User: The target is a 3'(2'),5-bisphosphonucleoside 3'(2')-phosphohydrolase from Pasteurellaceae: MSEENCHLPFEERQKWKEYWLIDPLDGTQQFINRTDQFSVLITLIRKNKPVLSIIHAPILSFTYYAIEGFGAFKKQGDQVKKLATNSVNLNRTFSDFPLRIAVGAREAQEKVRSILPKDFPCEFVVMGSSSLKSGLVAEGIVDCYVRLGQTGEWDTAAAEVLLGETNGQIFDPKFAPLTYNRREILINPPFVMVADKSVNWASVFQFN

The starting binder is a nanobody, numbered sequentially along its chain: EVQLVESGGGLVQAGGSLRLSCVASGIPVSYLSVAWYRQPPGNERDWVATIVIDSLSYADSVKGRFTVSRDNAKNTLYLQMNSLEPEDTATYYCWDPSNKIWGQGTLVTVSS

Where does it sit?

Expert: It covers a mixed surface of helix, strand and loop. CDR2 meets the target's hydrophobic L60, V125, M127 and L136, CDR1 reaches Q76, and CDR3 lies by K81, E139 and I141. The framework touches target F97 and R100. All structures and outcomes here are computed from modelled interfaces, not measured.

User: In CDR1, Y31 rests against target Q76. What does Y31L do?

Expert: It ranks worse than the start, and its placement is uncertain. Leucine may lack the broad, flat face that a ring offers the glutamine.

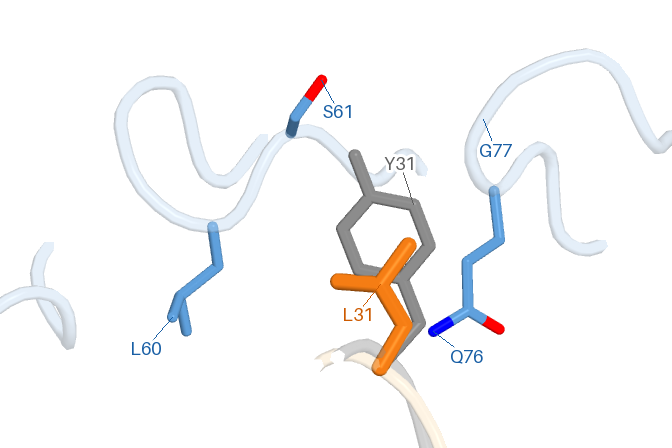
Y31L near target L60 and Q76, with the old side chain gray, the new one orange and target residues blue. In every panel, a dashed line is a polar contact in that particular model; the description keeps to bonds found in a majority of the models.

User: What about G26T, S55Y and S98D together? G26 grazes target Q79, S55 in CDR2 hydrogen-bonds to the backbone of target V126, and S98 in CDR3 bonds to target K81 and E139 while touching I141.

Expert: This variant comes out behind in the prediction, with no reliable pose. Aspartate could repel target E139, and tyrosine replaces a small hydrogen bonder, but the effects can't be separated.

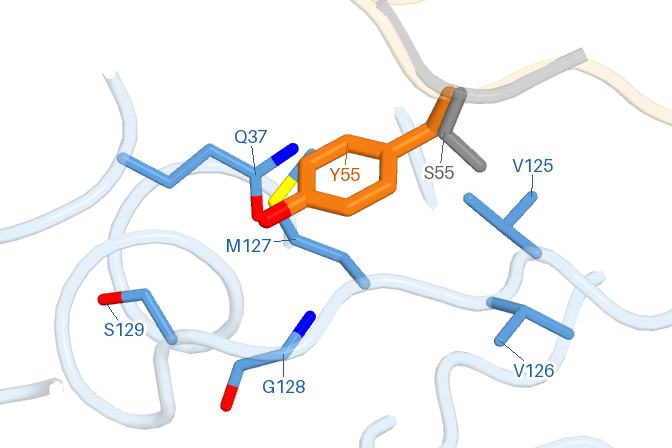
S55Y beside target V125, V126 and M127.

User: And G26P, V52G and S98R? Besides those contacts at 26 and 98, this involves V52 in CDR2, which sits against target V125 and L136.

Expert: It ranks far worse and finds no convincing position. Glycine removes hydrophobic surface, proline restricts the backbone, and arginine brings positive charge near target K81. Any of these could contribute.

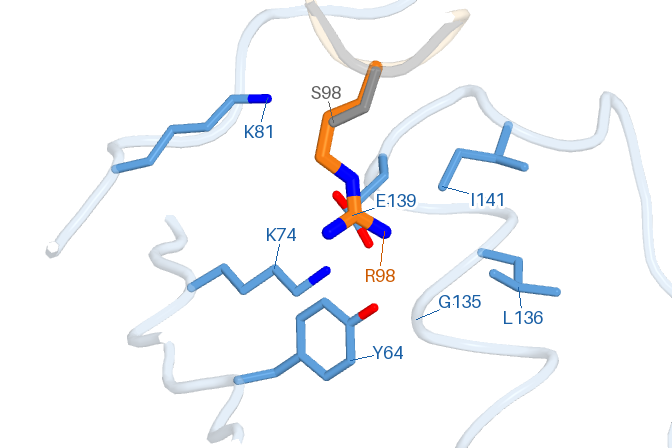
S98R among target K81, E139 and I141.

User: How does V52L fare alone, at that contact with target V125 and L136?

Expert: It is predicted to diminish binding sharply, leaving the pose unresolved. Leucine is also hydrophobic, so the likely problem is shape: the space may suit only a shorter side chain.

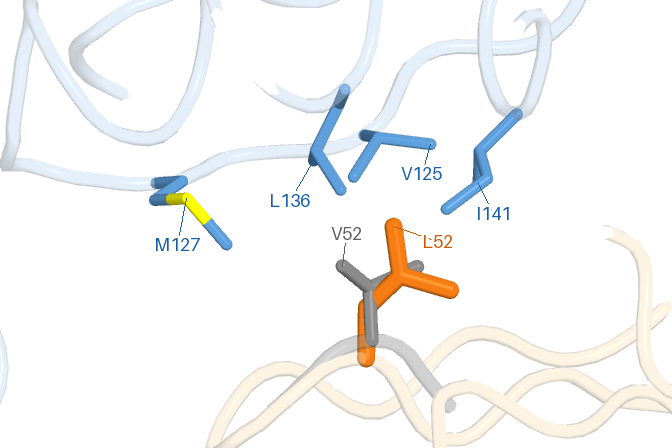
V52L among target V125, L136 and I141.

User: S33 in CDR1 touches target I141. What happens with S33T?

Expert: The variant ranks worse, without a dependable pose. Threonine keeps the hydroxyl and adds a methyl group, which suggests there is little spare room against the isoleucine.

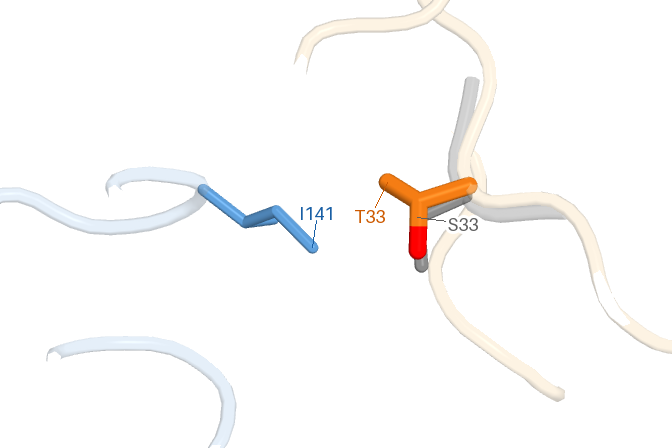
S33T next to target I141.

User: N99 in CDR3 hydrogen-bonds to target K81. What about N99E?

Expert: It comes out about level. E99 forms a salt bridge with the lysine, while binder S98 loses its backbone bond to that same residue. The two changes may cancel, so the starting sequence remains the best design so far.

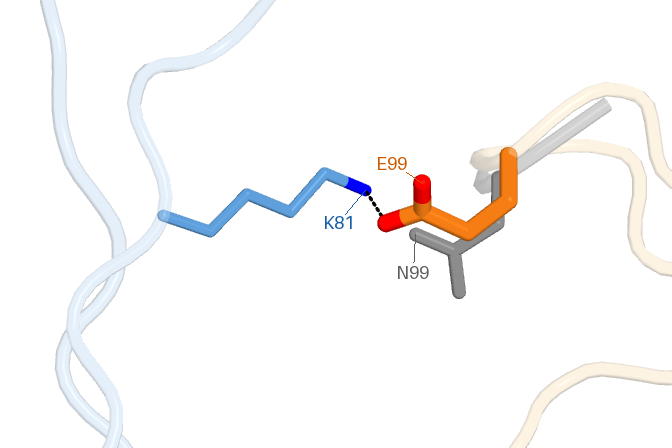
N99E facing target K81.

User: I53 in CDR2 lies against target L60 and M127. What does I53Y do?

Expert: It is predicted to boost binding, so Y53 is carried forward. The tyrosine keeps the contact with target M127 and trades L60 for F62. Its ring probably fits this hydrophobic patch more fully, since both phenylalanine and methionine pair well with aromatics. A close approach between binder E44 and target D96, both acidic, also disappears.

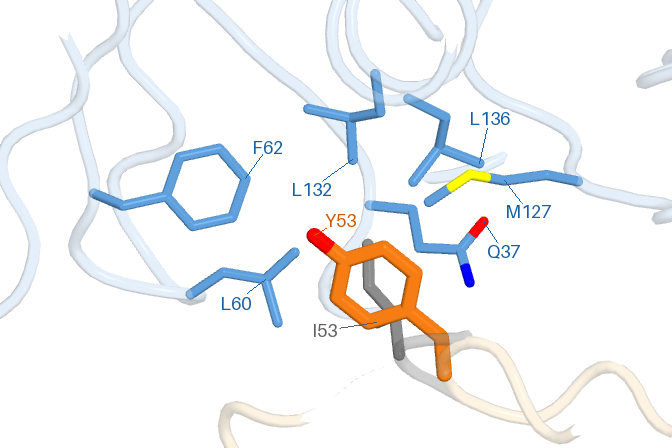
I53Y among target L60, F62, M127 and L136.

User: With Y53 against target F62 and M127, how does Y53A compare?

Expert: It falls far behind the best design so far, and no clear pose emerges. A lone methyl group presumably leaves most of the patch uncovered.

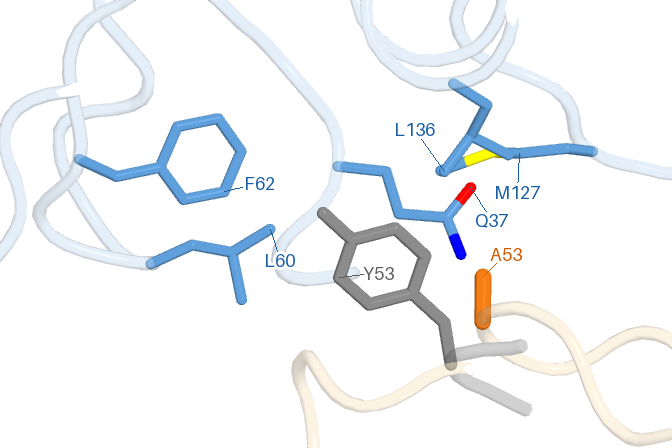
Y53A near target F62 and M127.

User: P97 in CDR3 leans on target I141. What about P97R?

Expert: The ranking is essentially unchanged, so proline stays. The arginine still touches target I141, bonds to the backbone of G140 and I141, and forms a salt bridge with D143. However, it also approaches the target's positive R92 and R100, which may offset those gains.

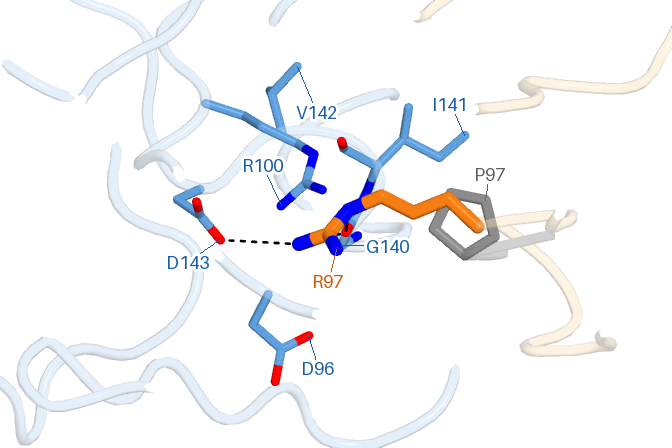
P97R among target R100, G140, I141 and D143.

User: What does N99T do, where the asparagine bonds to target K81?

Expert: It ranks worse. T99 makes no lasting contact with the target, and binder S98 loses its bond to target E139. Asparagine and glutamate both reach the lysine, whereas threonine is probably too short.

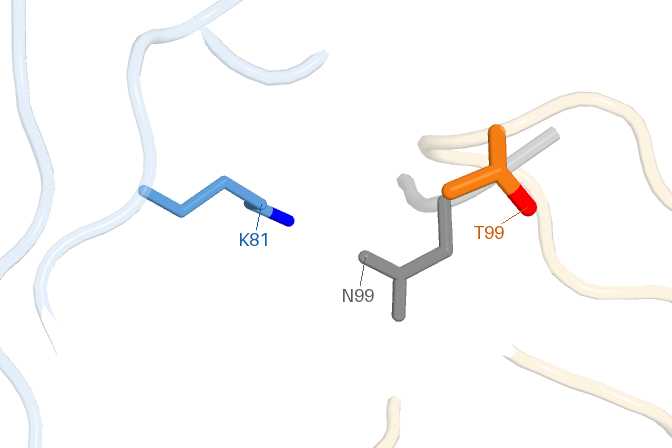
N99T near target K81.

User: How about S55L, S98E and K100S together? S55 bonds to the target's V126 backbone, S98 engages target K81, E139 and I141, and K100 in CDR3 brushes target N86 and E139.

Expert: The combination is predicted to diminish binding greatly, and its docking is uncertain. Adding an acid and removing a base beside target E139 could be unfavorable, though the lost hydroxyl at 55 might matter too.

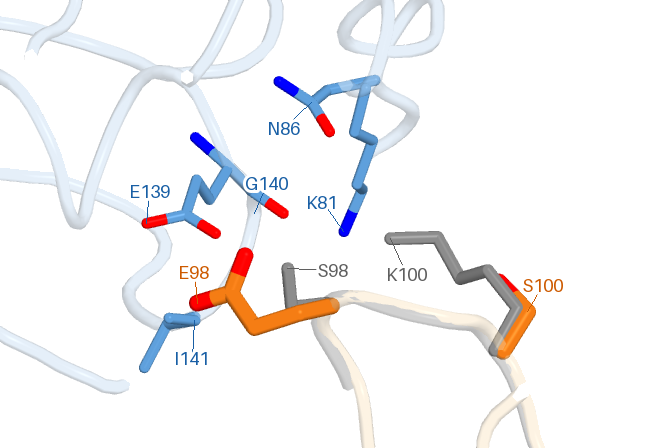
S98E and K100S near target K81, N86 and E139.

User: V52 now touches target V125, L136 and I141. What happens with V52Y?

Expert: It comes out behind in the prediction, with no trustworthy placement. As with leucine, crowding is plausible. Size alone doesn't explain why leucine's setback is the larger, though the two are tested in different backgrounds.

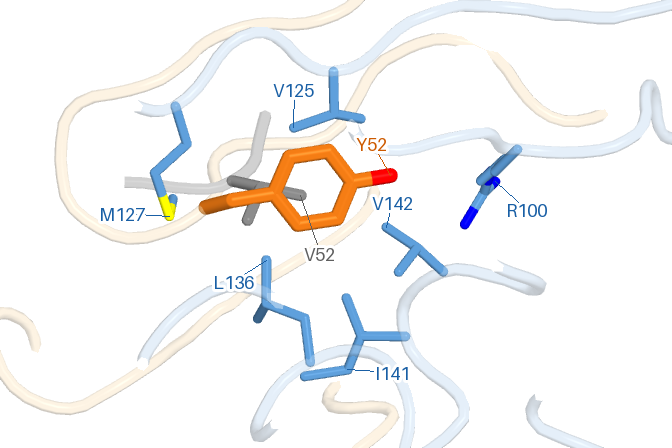
V52Y among target V125, L136 and I141.

User: And Y53G, at the contact with target F62 and M127?

Expert: It ranks far worse and yields no settled pose. Glycine offers no side chain to cover the patch and may also loosen the loop.

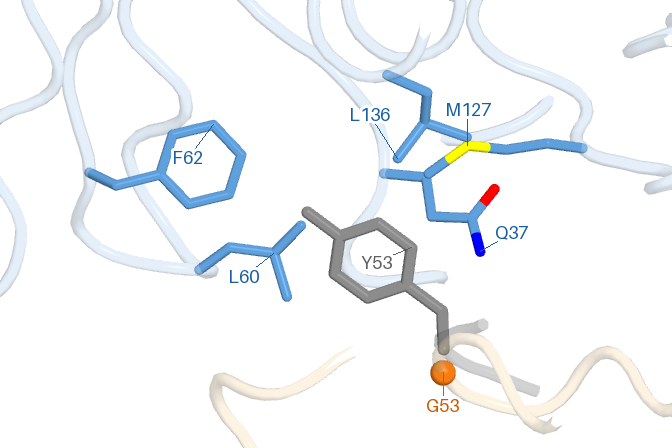
Y53G near target F62 and M127.

User: What about Y53L, against the same pair?

Expert: Leucine ranks worse, by less than alanine or glycine, and its pose is also doubtful. Hydrophobic bulk seems to help, but neither leucine nor the original isoleucine matches tyrosine.

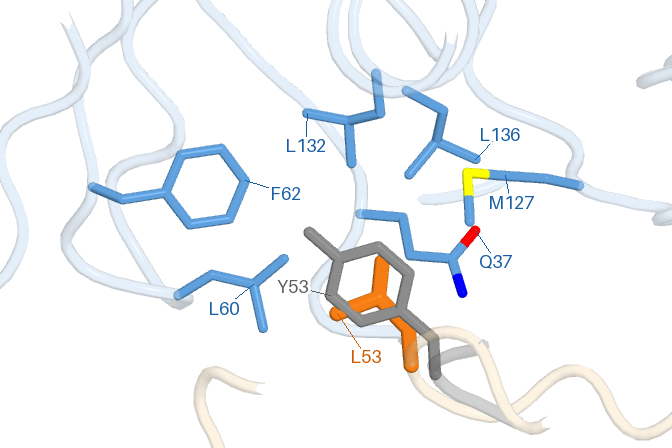
Y53L among target L60, F62 and M127.

User: Back in CDR1, Y31 rests on target Q76. How does Y31W fare?

Expert: It comes out ahead in the prediction, and W31 joins Y53 in the best design so far. Its partner is still target Q76, so no new contact explains the gain. The larger ring may simply cover the glutamine better, consistent with leucine's poorer showing.

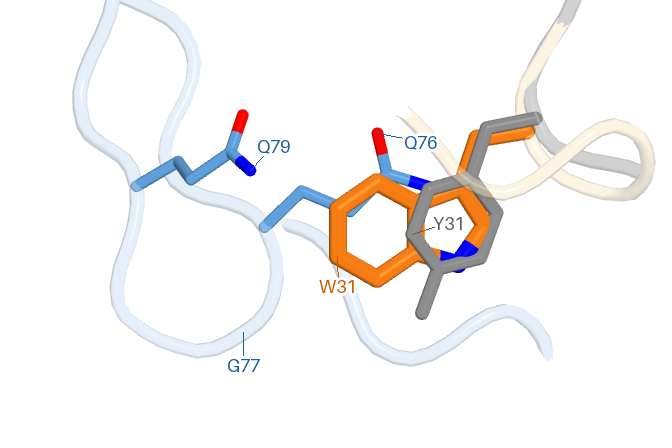
Y31W beside target Q76 and Q79.

User: What do T50Q, D54T and S55F do together in CDR2? T50 hydrogen-bonds to target R100, D54 skims target Q37, and S55 bonds to the target's V126 backbone.

Expert: They are predicted to boost binding substantially, and all three are kept. The nanobody shifts position. Q50 retains the bond to target R100, T54 lightly touches target L60, and F55 settles against target D36, Q37, L60 and M127. In CDR1, W31 gains target K74 and Q79, and the S30 backbone bonds to target Q76. Some contacts go, including binder V52 with target V125 and binder S98's bond to target K81.

Burying a ring could outweigh serine's lost hydrogen bond, and removing D54 takes an acid away from the neighborhood of target D36. Still, the credit belongs to the set.

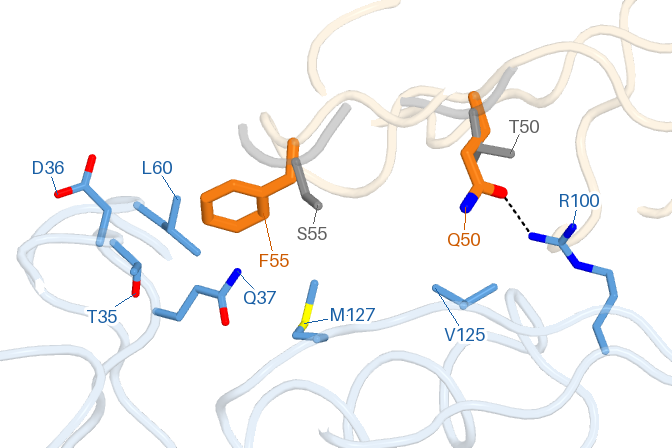
S55F and T50Q with target D36, Q37, L60, R100 and M127.

User: What about Q50T, F55S and S98G? Q50 bonds to target R100, F55 covers target D36, Q37, L60 and M127, and S98 now bonds to the target's E139 backbone.

Expert: This variant lands far behind, and the pose moves again. T50 still bonds to target R100, S55 returns to the V126 backbone, and the G98 backbone bonds to target K81. Binder W31 loses target K74 and K81, and S30 loses its bond to Q76. Reduced packing is a likely cause. T54 is still present, so it doesn't secure the earlier gain in this setting, but S98G clouds the comparison.

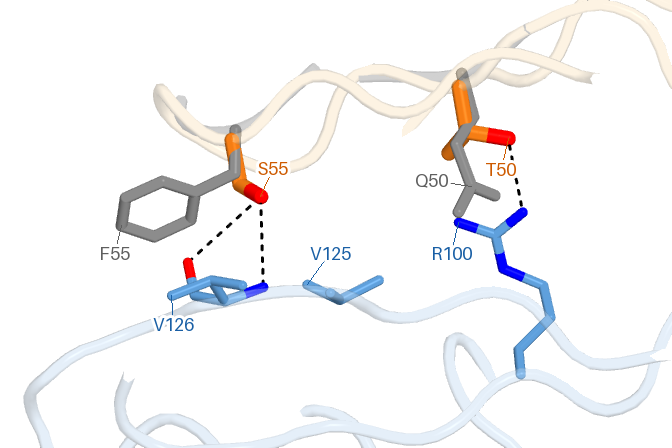
F55S and Q50T near target R100, V125 and V126.

User: And F55N, P97V and K100R? F55 covers that same patch, P97 touches target I141, and K100 only grazes target S87, G140 and D143.

Expert: It ranks far worse, with no pose that can be relied on. Asparagine would cover target L60 and M127 poorly, and valine might alter CDR3's shape, but no single mutation can be blamed.

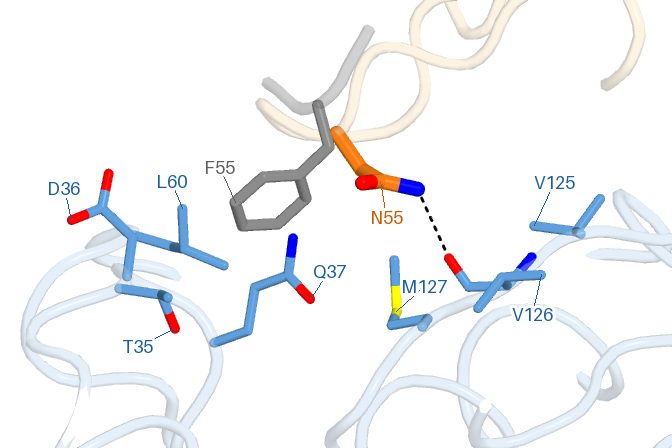
F55N near target D36, Q37, L60 and M127.

User: That is the last variant. Which design is best overall?

Expert: The one with Y31W, T50Q, I53Y, D54T and S55F, which ranks far better than the start and has a confidently predicted interface: EVQLVESGGGLVQAGGSLRLSCVASGIPVSWLSVAWYRQPPGNERDWVAQIVYTFLSYADSVKGRFTVSRDNAKNTLYLQMNSLEPEDTATYYCWDPSNKIWGQGTLVTVSS

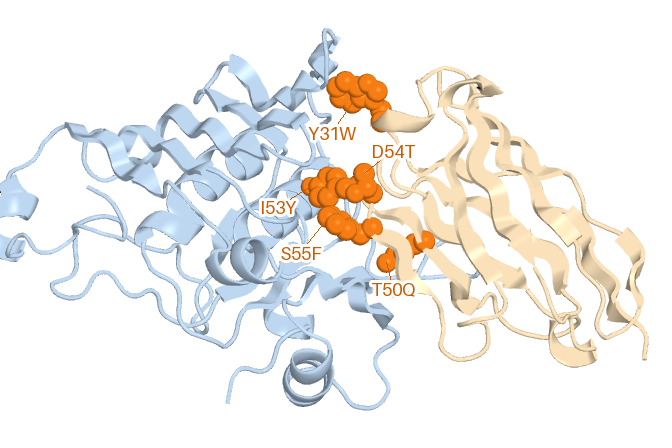
The final complex, with the target pale blue, the binder pale orange and the side chains that differ from the start as orange spheres.

User: What does this target want from a binder?

Expert: The predictions favor large aromatics at binder positions 53 and 31, each supported by single mutations. In the final model, Y53 lies against target F62, Y64, M127, L132 and L136, and hydrogen-bonds to Y64 and the L132 backbone. W31 spreads over target K74, K75, Q76, Q79 and K81. Phenylalanine at 55, covering target L60 and M127, is favored together with Q50, which bonds to target R100, and T54, though their separate effects are unknown.

Around target I141, the predictions favor compact side chains: valine at binder 52 and serine at 33. Binder S98 bonds to the target's E139 backbone, and position 99 does best with asparagine or glutamate, which can reach target K81. Binder Y37, W95 and W102 gather around target F97, but are untested.

They argue against enlarging 33 or 52, replacing the rings at 31 or 53 with smaller side chains, and threonine at 99. Every variant with a charge at 98 ranks worse, though always alongside other mutations. New salt bridges from 97 or 99 bring no clear predicted gain.